# A minibinder for the regulatory protein RecX

The target is the regulatory protein RecX from Gammaproteobacteria.

Target sequence: MRLLARREHSARELAHKLAARGCAASTIDELLQALRQEGLQSDARFAESHARSRVERGYGPLKIRAELAERGVDEGLIEEALAPWSESWMELARGQWQKRFGQPPADRAAWAKQARFLQGRGFPSGLISRLMNEIERDTE

Starting binder: MSEEEEEEERRLVEGVRRVIDENRPTKNRLLEEAEREGDEERKREIYAMEAERVAPVIDGNLTDEEVEALIEEFRSL

This is the structural model for those sequences.
């Protein structure tokens, strides 16, 4: 697969690949600067594309934020990338719960299992608690 | 750093810059057209098409003829 053509890349990811090819740090900086100047690399586009893809696969904001931070994306760009979903996380978490479980927990063990699943997807504990309370109130 | 390693890095940088420079007139034309129409999806597509022609140069191991073919492919857009 080609380095740039298939998807967006973070600057850190490209730097690591160039370093693995043996490029000196000054050469890496020069190439990254040229790619940025021409719009061929952008951490903002990488963050937006990554966030959208992960949200579509059912992941929550804590996991996506951690993944972007590991890739070297600036905190301001991470916040910009997550902003489109800032009022949707509860609905997104409910959708993941519905797909995986679809029925209220029958006991404390089931409750813990459902909460652990949502936590593993990267949803915040406060949001999970609110969602589980809503599910119990809406129990049929 | 050896002279051979420095020369290989120089050729990599020069190859990338050459493809970028040769593509710039066509890229600018296409981007100006997309901007005039407010078509942000088209702008992303233009950058992706350029990346398809720059990535192989970064990956290395291309003949001069292969580099020229990439330049001509993009220029024909």
């Amino acid at each position: 697969m080609r380095l740039l053509a298939r998807r967006e890349h973070s600057a850190r990811e490209l730097a690591h690949k160039l370093a693995a090819r043996g490029c000196a740090a000054s050469t890496i900086d020069e190439l990254l600067q040229a790619l940025r100047q021409e719009g061929l690399q952008s951490d903002a586009r990488f963050a937006e594309s990554h966030a959208r893809s992960r949200v579509e696969r059912g992941y929550g904001p804590l996991k996506i934020r951690a993944e972007l931070a590991e890739r070297g994306v600036d905190e301001g760009l991470i916040e910009e990338a997550l902003a489109p979903w800032s009022e949707s996380w509860m609905e997104l978490a409910r959708g993941q719960w519905q797909k995986r479980f679809g029925q209220p927990p029958a006991d404390r063990a089931a409750w813990a299992k459902q909460a652990r699943f949502l936590q593993g997807r990267g949803f915040p504990s406060g949001l999970i608690s609110r969602l589980m309370n809503e599910i119990e109130r809406d129990t049929e | 750093m050896s002279e051979e390693e420095e020369e290989e890095e120089r050729r990599l940088v020069e190859g990338v810059r050459r493809v970028i420079d040769e593509n710039r007139p066509t890229k600018n034309r296409l981007l100006e057209e997309a901007e005039r129409e407010g078509d942000e999806e088209r702008k992303r597509e233009i950058y992706a098409m350029e990346a398809e022609r720059v990535a192989p140069v970064i990956d290395g191991n291309l003949t001069d003829e292969e580099v020229e073919a990439l330049i001509e492919e993009f220029r024909s857009l």

All structures here, and all verdicts on whether binding rises, falls or holds, are computed rather than measured.

## Helix 2 and the target's N-terminal region

Our model estimates that p.Tyr47Leu with p.Arg53Ala leaves binding about the same. Both sit in binder helix 2. Tyr47 rests on target Gly39, whereas leucine only grazes target residues 38 to 40. Position 53 has no lasting contact in either form. The starting design is kept.

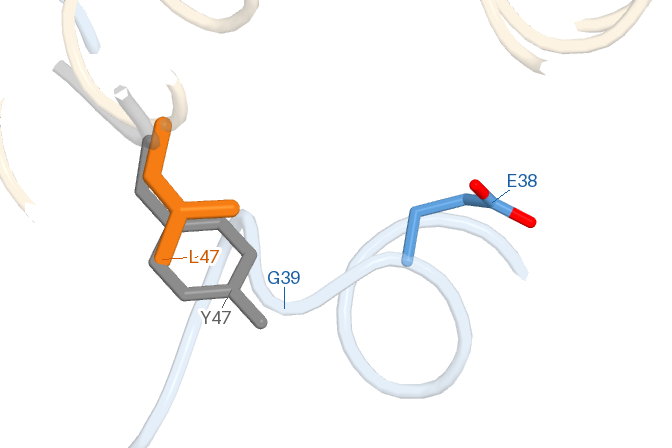
Mutation p.Tyr47Leu near target Glu38 and Gly39, with the old side chain gray, the new one orange and target residues blue. The close-ups each come from a single predicted structure, whose polar contacts are dashed; a bond that most other predictions lack is treated as absent in the text.

With p.Ala55Leu, the binder may well bind the target more avidly. Alanine lies against target Leu4, while leucine reaches target His9. Binder Ile58 trades target Leu35 for Leu18, and binder Leu12 loses target Leu31. Binder Asp59 gains a salt bridge to target Lys17, and Gly60 a backbone hydrogen bond to target Arg21. The larger side chain seems to reseat the helix, and this mutant becomes the best design so far.

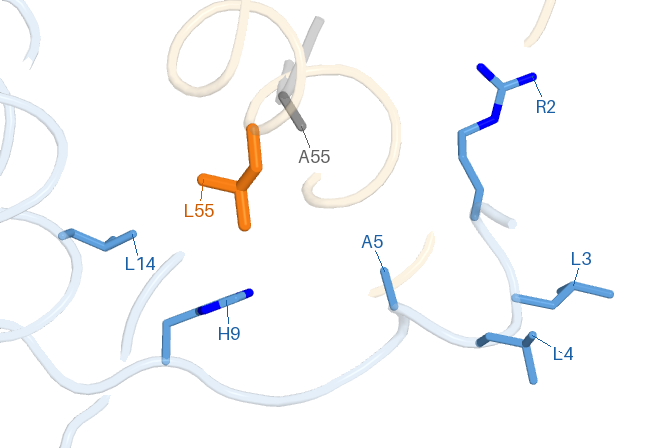
Mutation p.Ala55Leu with target residues 2 to 5, His9 and Leu14.

The binder bearing p.Glu45Lys is predicted to perform like the best design so far. Neither side chain holds a contact with the target, which probably explains why reversing the charge matters so little. Glu45 stays.

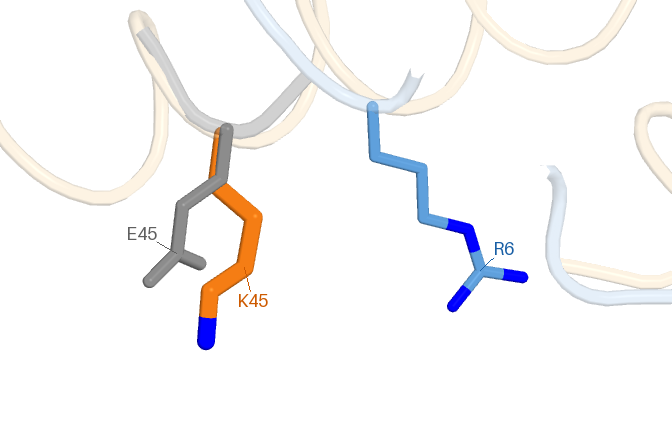
Mutation p.Glu45Lys with target Arg6.

Our model estimates that p.Asp59Glu does not appreciably change binding. Both acids form a salt bridge with target Lys17, whose flexible side chain can presumably accommodate either length. Asp59 is retained.

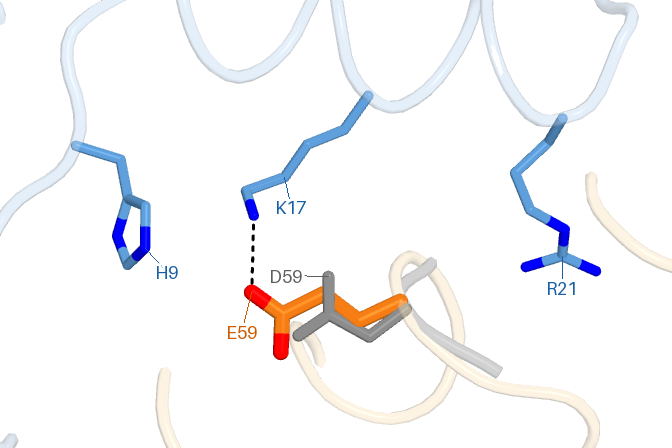
Mutation p.Asp59Glu with target His9, Lys17 and Arg21.

With p.Val57Asp, the binder may well bind far less avidly. Val57 hydrogen-bonds to target Arg21 through its backbone, and the mutant cannot be placed reliably on the target. Aspartate has the same backbone atoms, so the cause may lie within the binder, where a charge replacing a nonpolar group could unsettle the end of helix 2. The mutation is dropped.

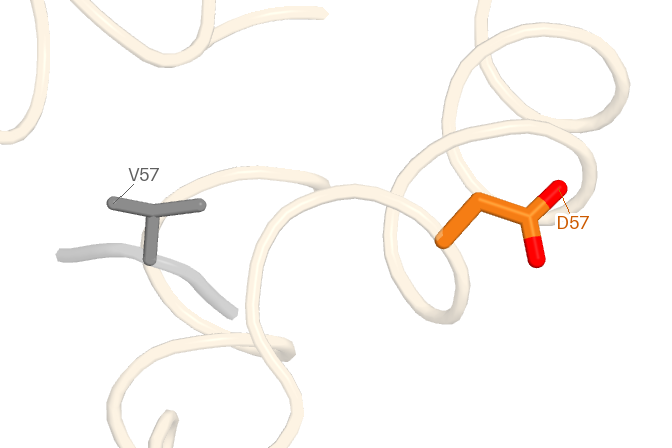
Mutation p.Val57Asp laid onto the earlier design's pose, with no target residue close enough to draw.

## Helices 1 and 2 across the contact surface

The binder bearing p.Arg17Lys and p.Ala69Glu is expected to match the best design so far. In helix 1, Arg17 only brushes target Glu30 and Ala34, while lysine forms a salt bridge with Glu30. That exposed pairing brings no evident benefit. Position 69, in helix 3, stays clear of the target, and neither mutation is kept.

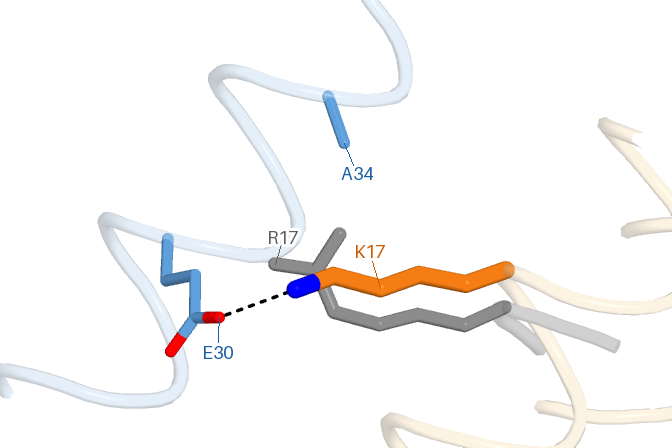
Mutation p.Arg17Lys with target Glu30 and Ala34.

Our model estimates that p.Ala51Leu with p.Glu52Ala boosts binding. Ala51 scarcely reaches target Leu40, but leucine packs against both Leu40 and His9. Position 52 gives up its packing and salt bridge with target Arg6 and settles against target Leu4.

Elsewhere, binder Arg44 and Tyr47 meet target Arg45, and binder Leu12 meets target Cys23. Binder Val54 leaves target Leu40, and binder Glu50 no longer sits near the like charge of target Glu38. Fuller nonpolar packing is a plausible cause, though the two mutations cannot be credited separately. Both are carried forward.

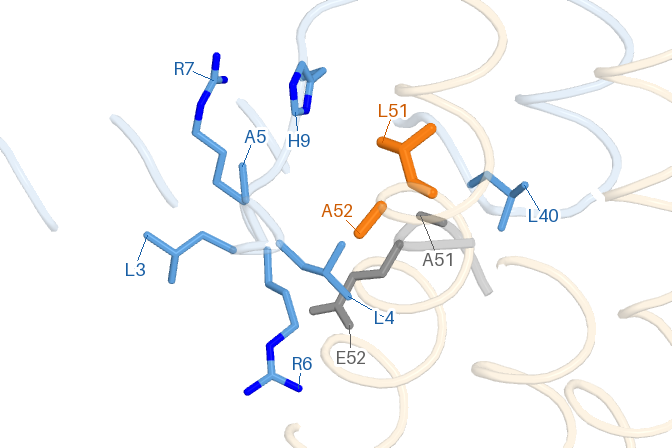
Mutations p.Ala51Leu and p.Glu52Ala with target residues 3 to 7, His9 and Leu40.

With p.Leu12Gln and p.Tyr47Thr, the binder may well hold the target far more weakly. Leu12 had packed against target Arg21 and Cys23, and Tyr47 against target Gly39 and Arg45. The mutant has no dependable bound structure. A polar amide at 12 or a short, branched residue at 47 could be responsible, and both are discarded.

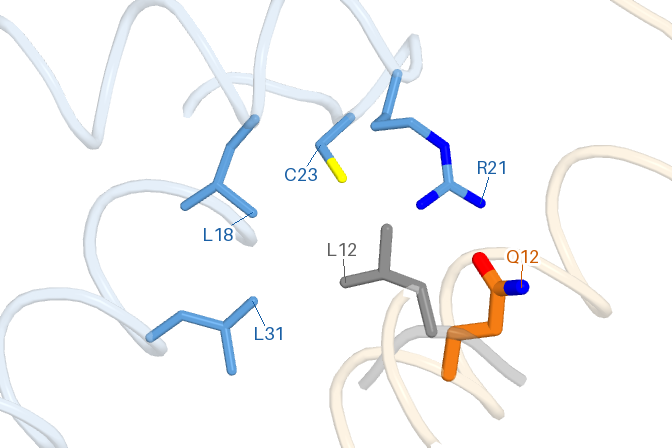
Mutation p.Leu12Gln laid onto the earlier design's pose, with target Leu18, Arg21, Cys23 and Leu31.

The binder bearing p.Leu55Met and p.Pro56Gln is predicted to do about as well as the best design so far. Methionine keeps leucine's contact with target His9 and adds Leu14 and Lys17. Proline hardly meets target Arg2, whereas glutamine hydrogen-bonds to its backbone and lies against target Leu4. Binder Ile20 and Val54 also reach target Leu35. The extra contacts yield no clear gain, so neither mutation is adopted.

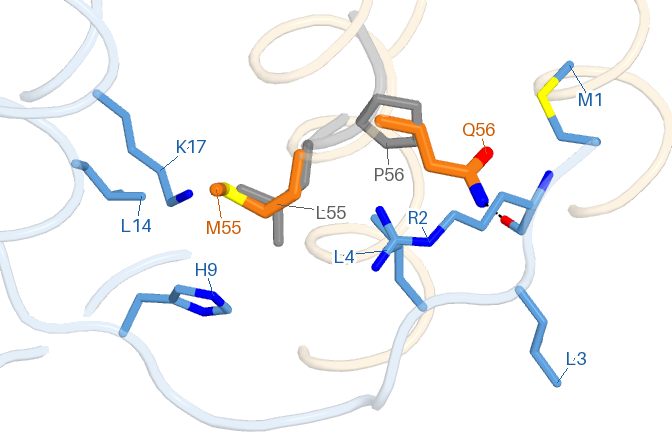
Mutations p.Leu55Met and p.Pro56Gln with target residues 1 to 4, His9, Leu14 and Lys17.

Our model estimates that p.Glu50Ala strengthens binding. Both side chains touch target Leu40, but alanine does so without bringing a charge to that nonpolar residue, and it favors a helix. Helix 1 also appears to draw closer: Ile20, Arg24 and Lys27 gain packing against target Leu35, Glu38 and Leu40, respectively. This mutant is now the best design so far.

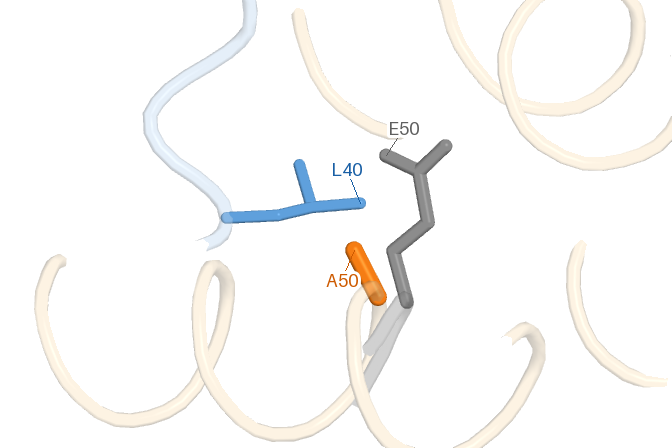
Mutation p.Glu50Ala with target Leu40.

## The rim and center of the interface

With p.Glu9Gln and p.Glu45Phe, the binder may well bind just as before. Glu9 packs against target Cys23 and Thr27 and hydrogen-bonds to Thr27 and the Ala24 backbone. Glutamine keeps only the Cys23 contact. Phenylalanine at the previously unengaged position 45 reaches target Arg6. The loss and gain may cancel, or both may be minor. Neither mutation is kept.

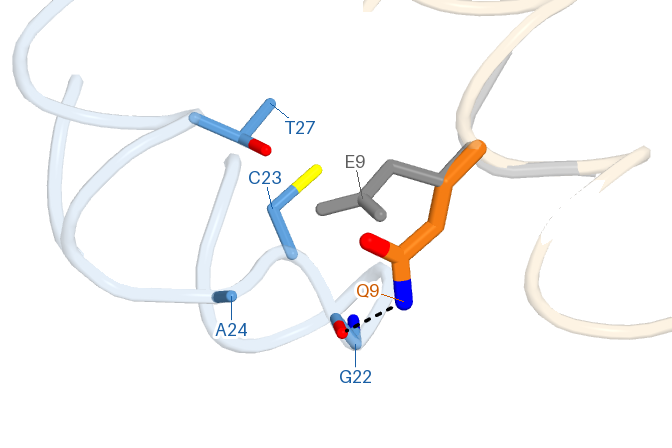
Mutation p.Glu9Gln with target Gly22, Cys23, Ala24 and Thr27.

The binder bearing p.Tyr47Leu, now as a single mutation, is expected to perform like the best design so far. Leucine keeps target Gly39 but loses Arg45. Binder Lys27 and Ala50 lose target Leu40, and binder Asn61 its hydrogen bond to target Arg21. The aromatic ring thus seems dispensable, but with nothing gained, Tyr47 stays.

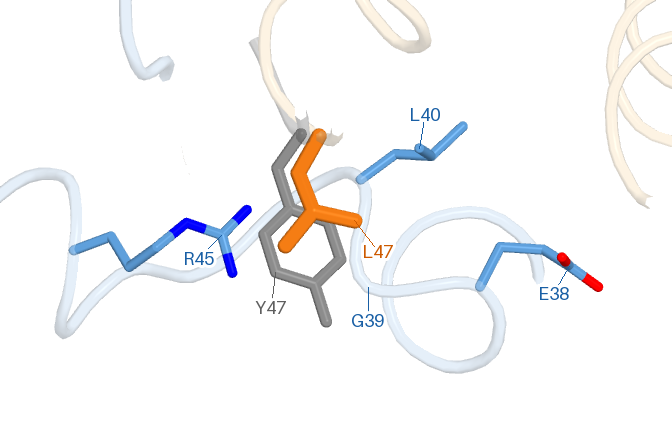
Mutation p.Tyr47Leu with target Glu38, Gly39, Leu40 and Arg45.

Our model estimates that p.Leu51Pro with p.Asn61Pro sharply diminishes binding. Leu51 had bridged target His9 and Leu40, and Asn61, in the loop after helix 2, had hydrogen-bonded to target Arg21. No trustworthy complex emerges. Proline could break the helix at 51 or distort the loop at 61, and both mutations are dropped.

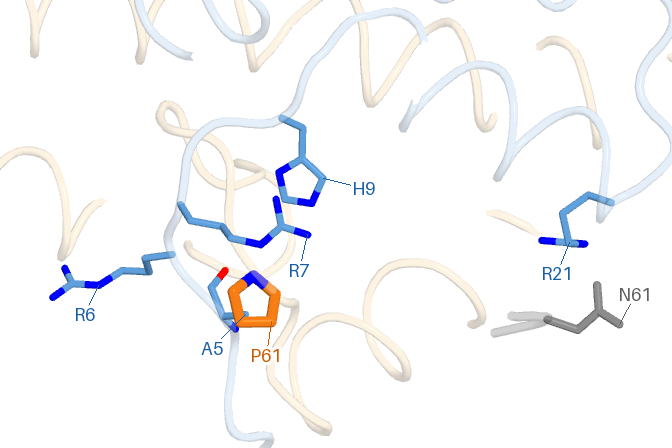
Mutation p.Asn61Pro laid onto the earlier design's pose, with target Ala5, Arg6, Arg7, His9 and Arg21.

With p.Val13Leu and p.Arg17Tyr, the binder may well bind much as before. Leucine keeps valine's contact with target Leu31 and adds Thr27. Tyrosine turns the salt bridge with target Glu30 into a hydrogen bond and lies against target Leu31 and Ala34, while binder Ile20 loses target Leu35. This face apparently accepts more bulk without rewarding it, so the pair is set aside.

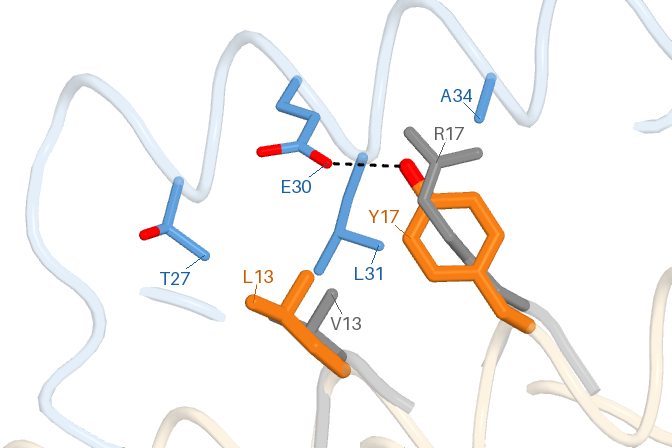
Mutations p.Val13Leu and p.Arg17Tyr with target Thr27, Glu30, Leu31 and Ala34.

The binder bearing p.Tyr47Lys and p.Leu51Ala is predicted to underperform the best design so far. Lysine loses target Gly39 and puts a positive charge beside target Arg45. Alanine still touches target Leu40 but no longer His9. Binder Glu8, Ala50 and Arg53 also lose their respective contacts with target Arg21, Leu40 and Leu4. Repulsion, thinner packing or both could account for the decline, and neither mutation is kept.

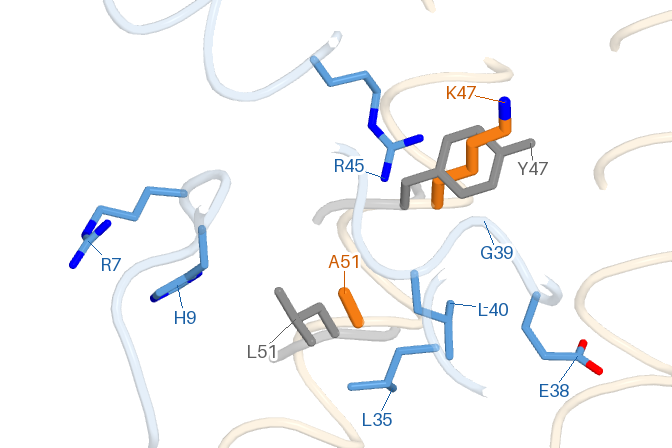
Mutations p.Tyr47Lys and p.Leu51Ala with target Arg7, His9, Leu35, residues 38 to 40 and Arg45.

## The interface flanks and helix 3

Our model estimates that p.Glu9Val with p.Ala48Arg improves binding. Valine gives up glutamate's hydrogen bonds and its Thr27 contact, packing instead against target Gly22 and Cys23. Ala48 touches only target Arg6, whereas arginine extends along target Arg6, Arg7 and Glu8 and forms a salt bridge with Glu8. Either the nonpolar fit or the new charge pair may help, and both mutations are carried forward.

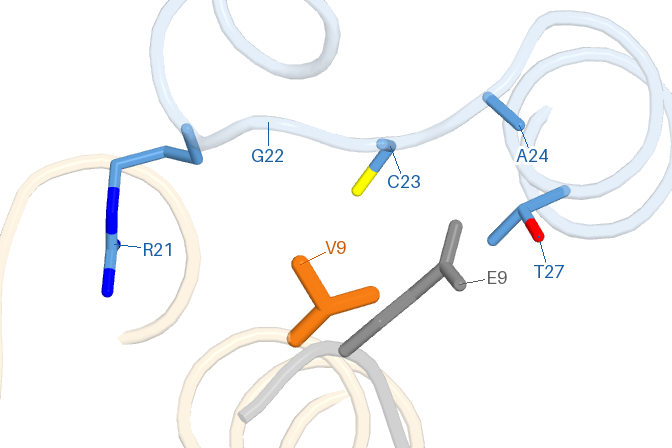
Mutation p.Glu9Val with target residues 21 to 24 and Thr27.

With p.Glu73Ile, the binder may well bind much less avidly. Glu73, in helix 3, has no stable contact with the target, yet the mutant lacks a credible bound structure. The contacts do not explain this result, and Glu73 stays.

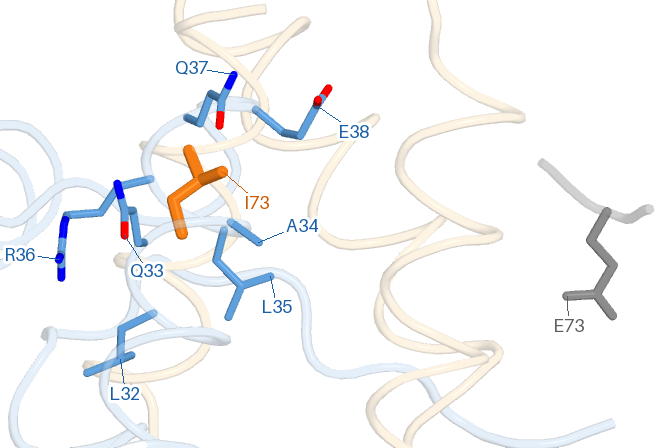
Mutation p.Glu73Ile laid onto the earlier design's pose, with target residues 32 to 38.

## What RecX wants from a binder

The best design overall carries p.Glu9Val, p.Ala48Arg, p.Glu50Ala, p.Ala51Leu, p.Glu52Ala and p.Ala55Leu. It is predicted to bind far better than the starting design, with a confidently modelled interface.

Final binder: MSEEEEEEVRRLVEGVRRVIDENRPTKNRLLEEAEREGDEERKREIYRMALARVLPVIDGNLTDEEVEALIEEFRSL

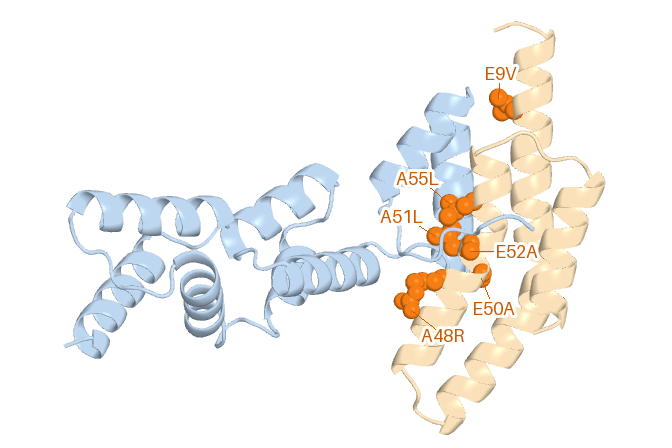
The final complex, with the target pale blue, the binder pale orange and side chains that differ from the start as orange spheres.

The predictions favor a nonpolar center on helix 2: leucine at 51 against target His9 and Leu40, leucine or possibly methionine at 55 against His9, and a small, uncharged residue at 50 beside Leu40. Tyrosine or leucine serves at 47. On helix 1, the favored design sets nonpolar residues at 9, 12, 13, 16 and 20 along target residues 21 to 23, Leu31 and Leu35.

Around this center, it pairs opposite charges: binder Arg48 with target Glu8, an acid at binder 59 with target Lys17, and binder Arg24 and Lys27 with target Glu38. Target Arg21 is held by binder Glu8 and by hydrogen bonds from the end of helix 2 and the following loop.

The predictions argue against aspartate at 57 and isoleucine at 73. On the evidence of paired mutations only, they also discourage glutamine at 12, threonine or lysine at 47, alanine at 51, and proline at 51 or 61.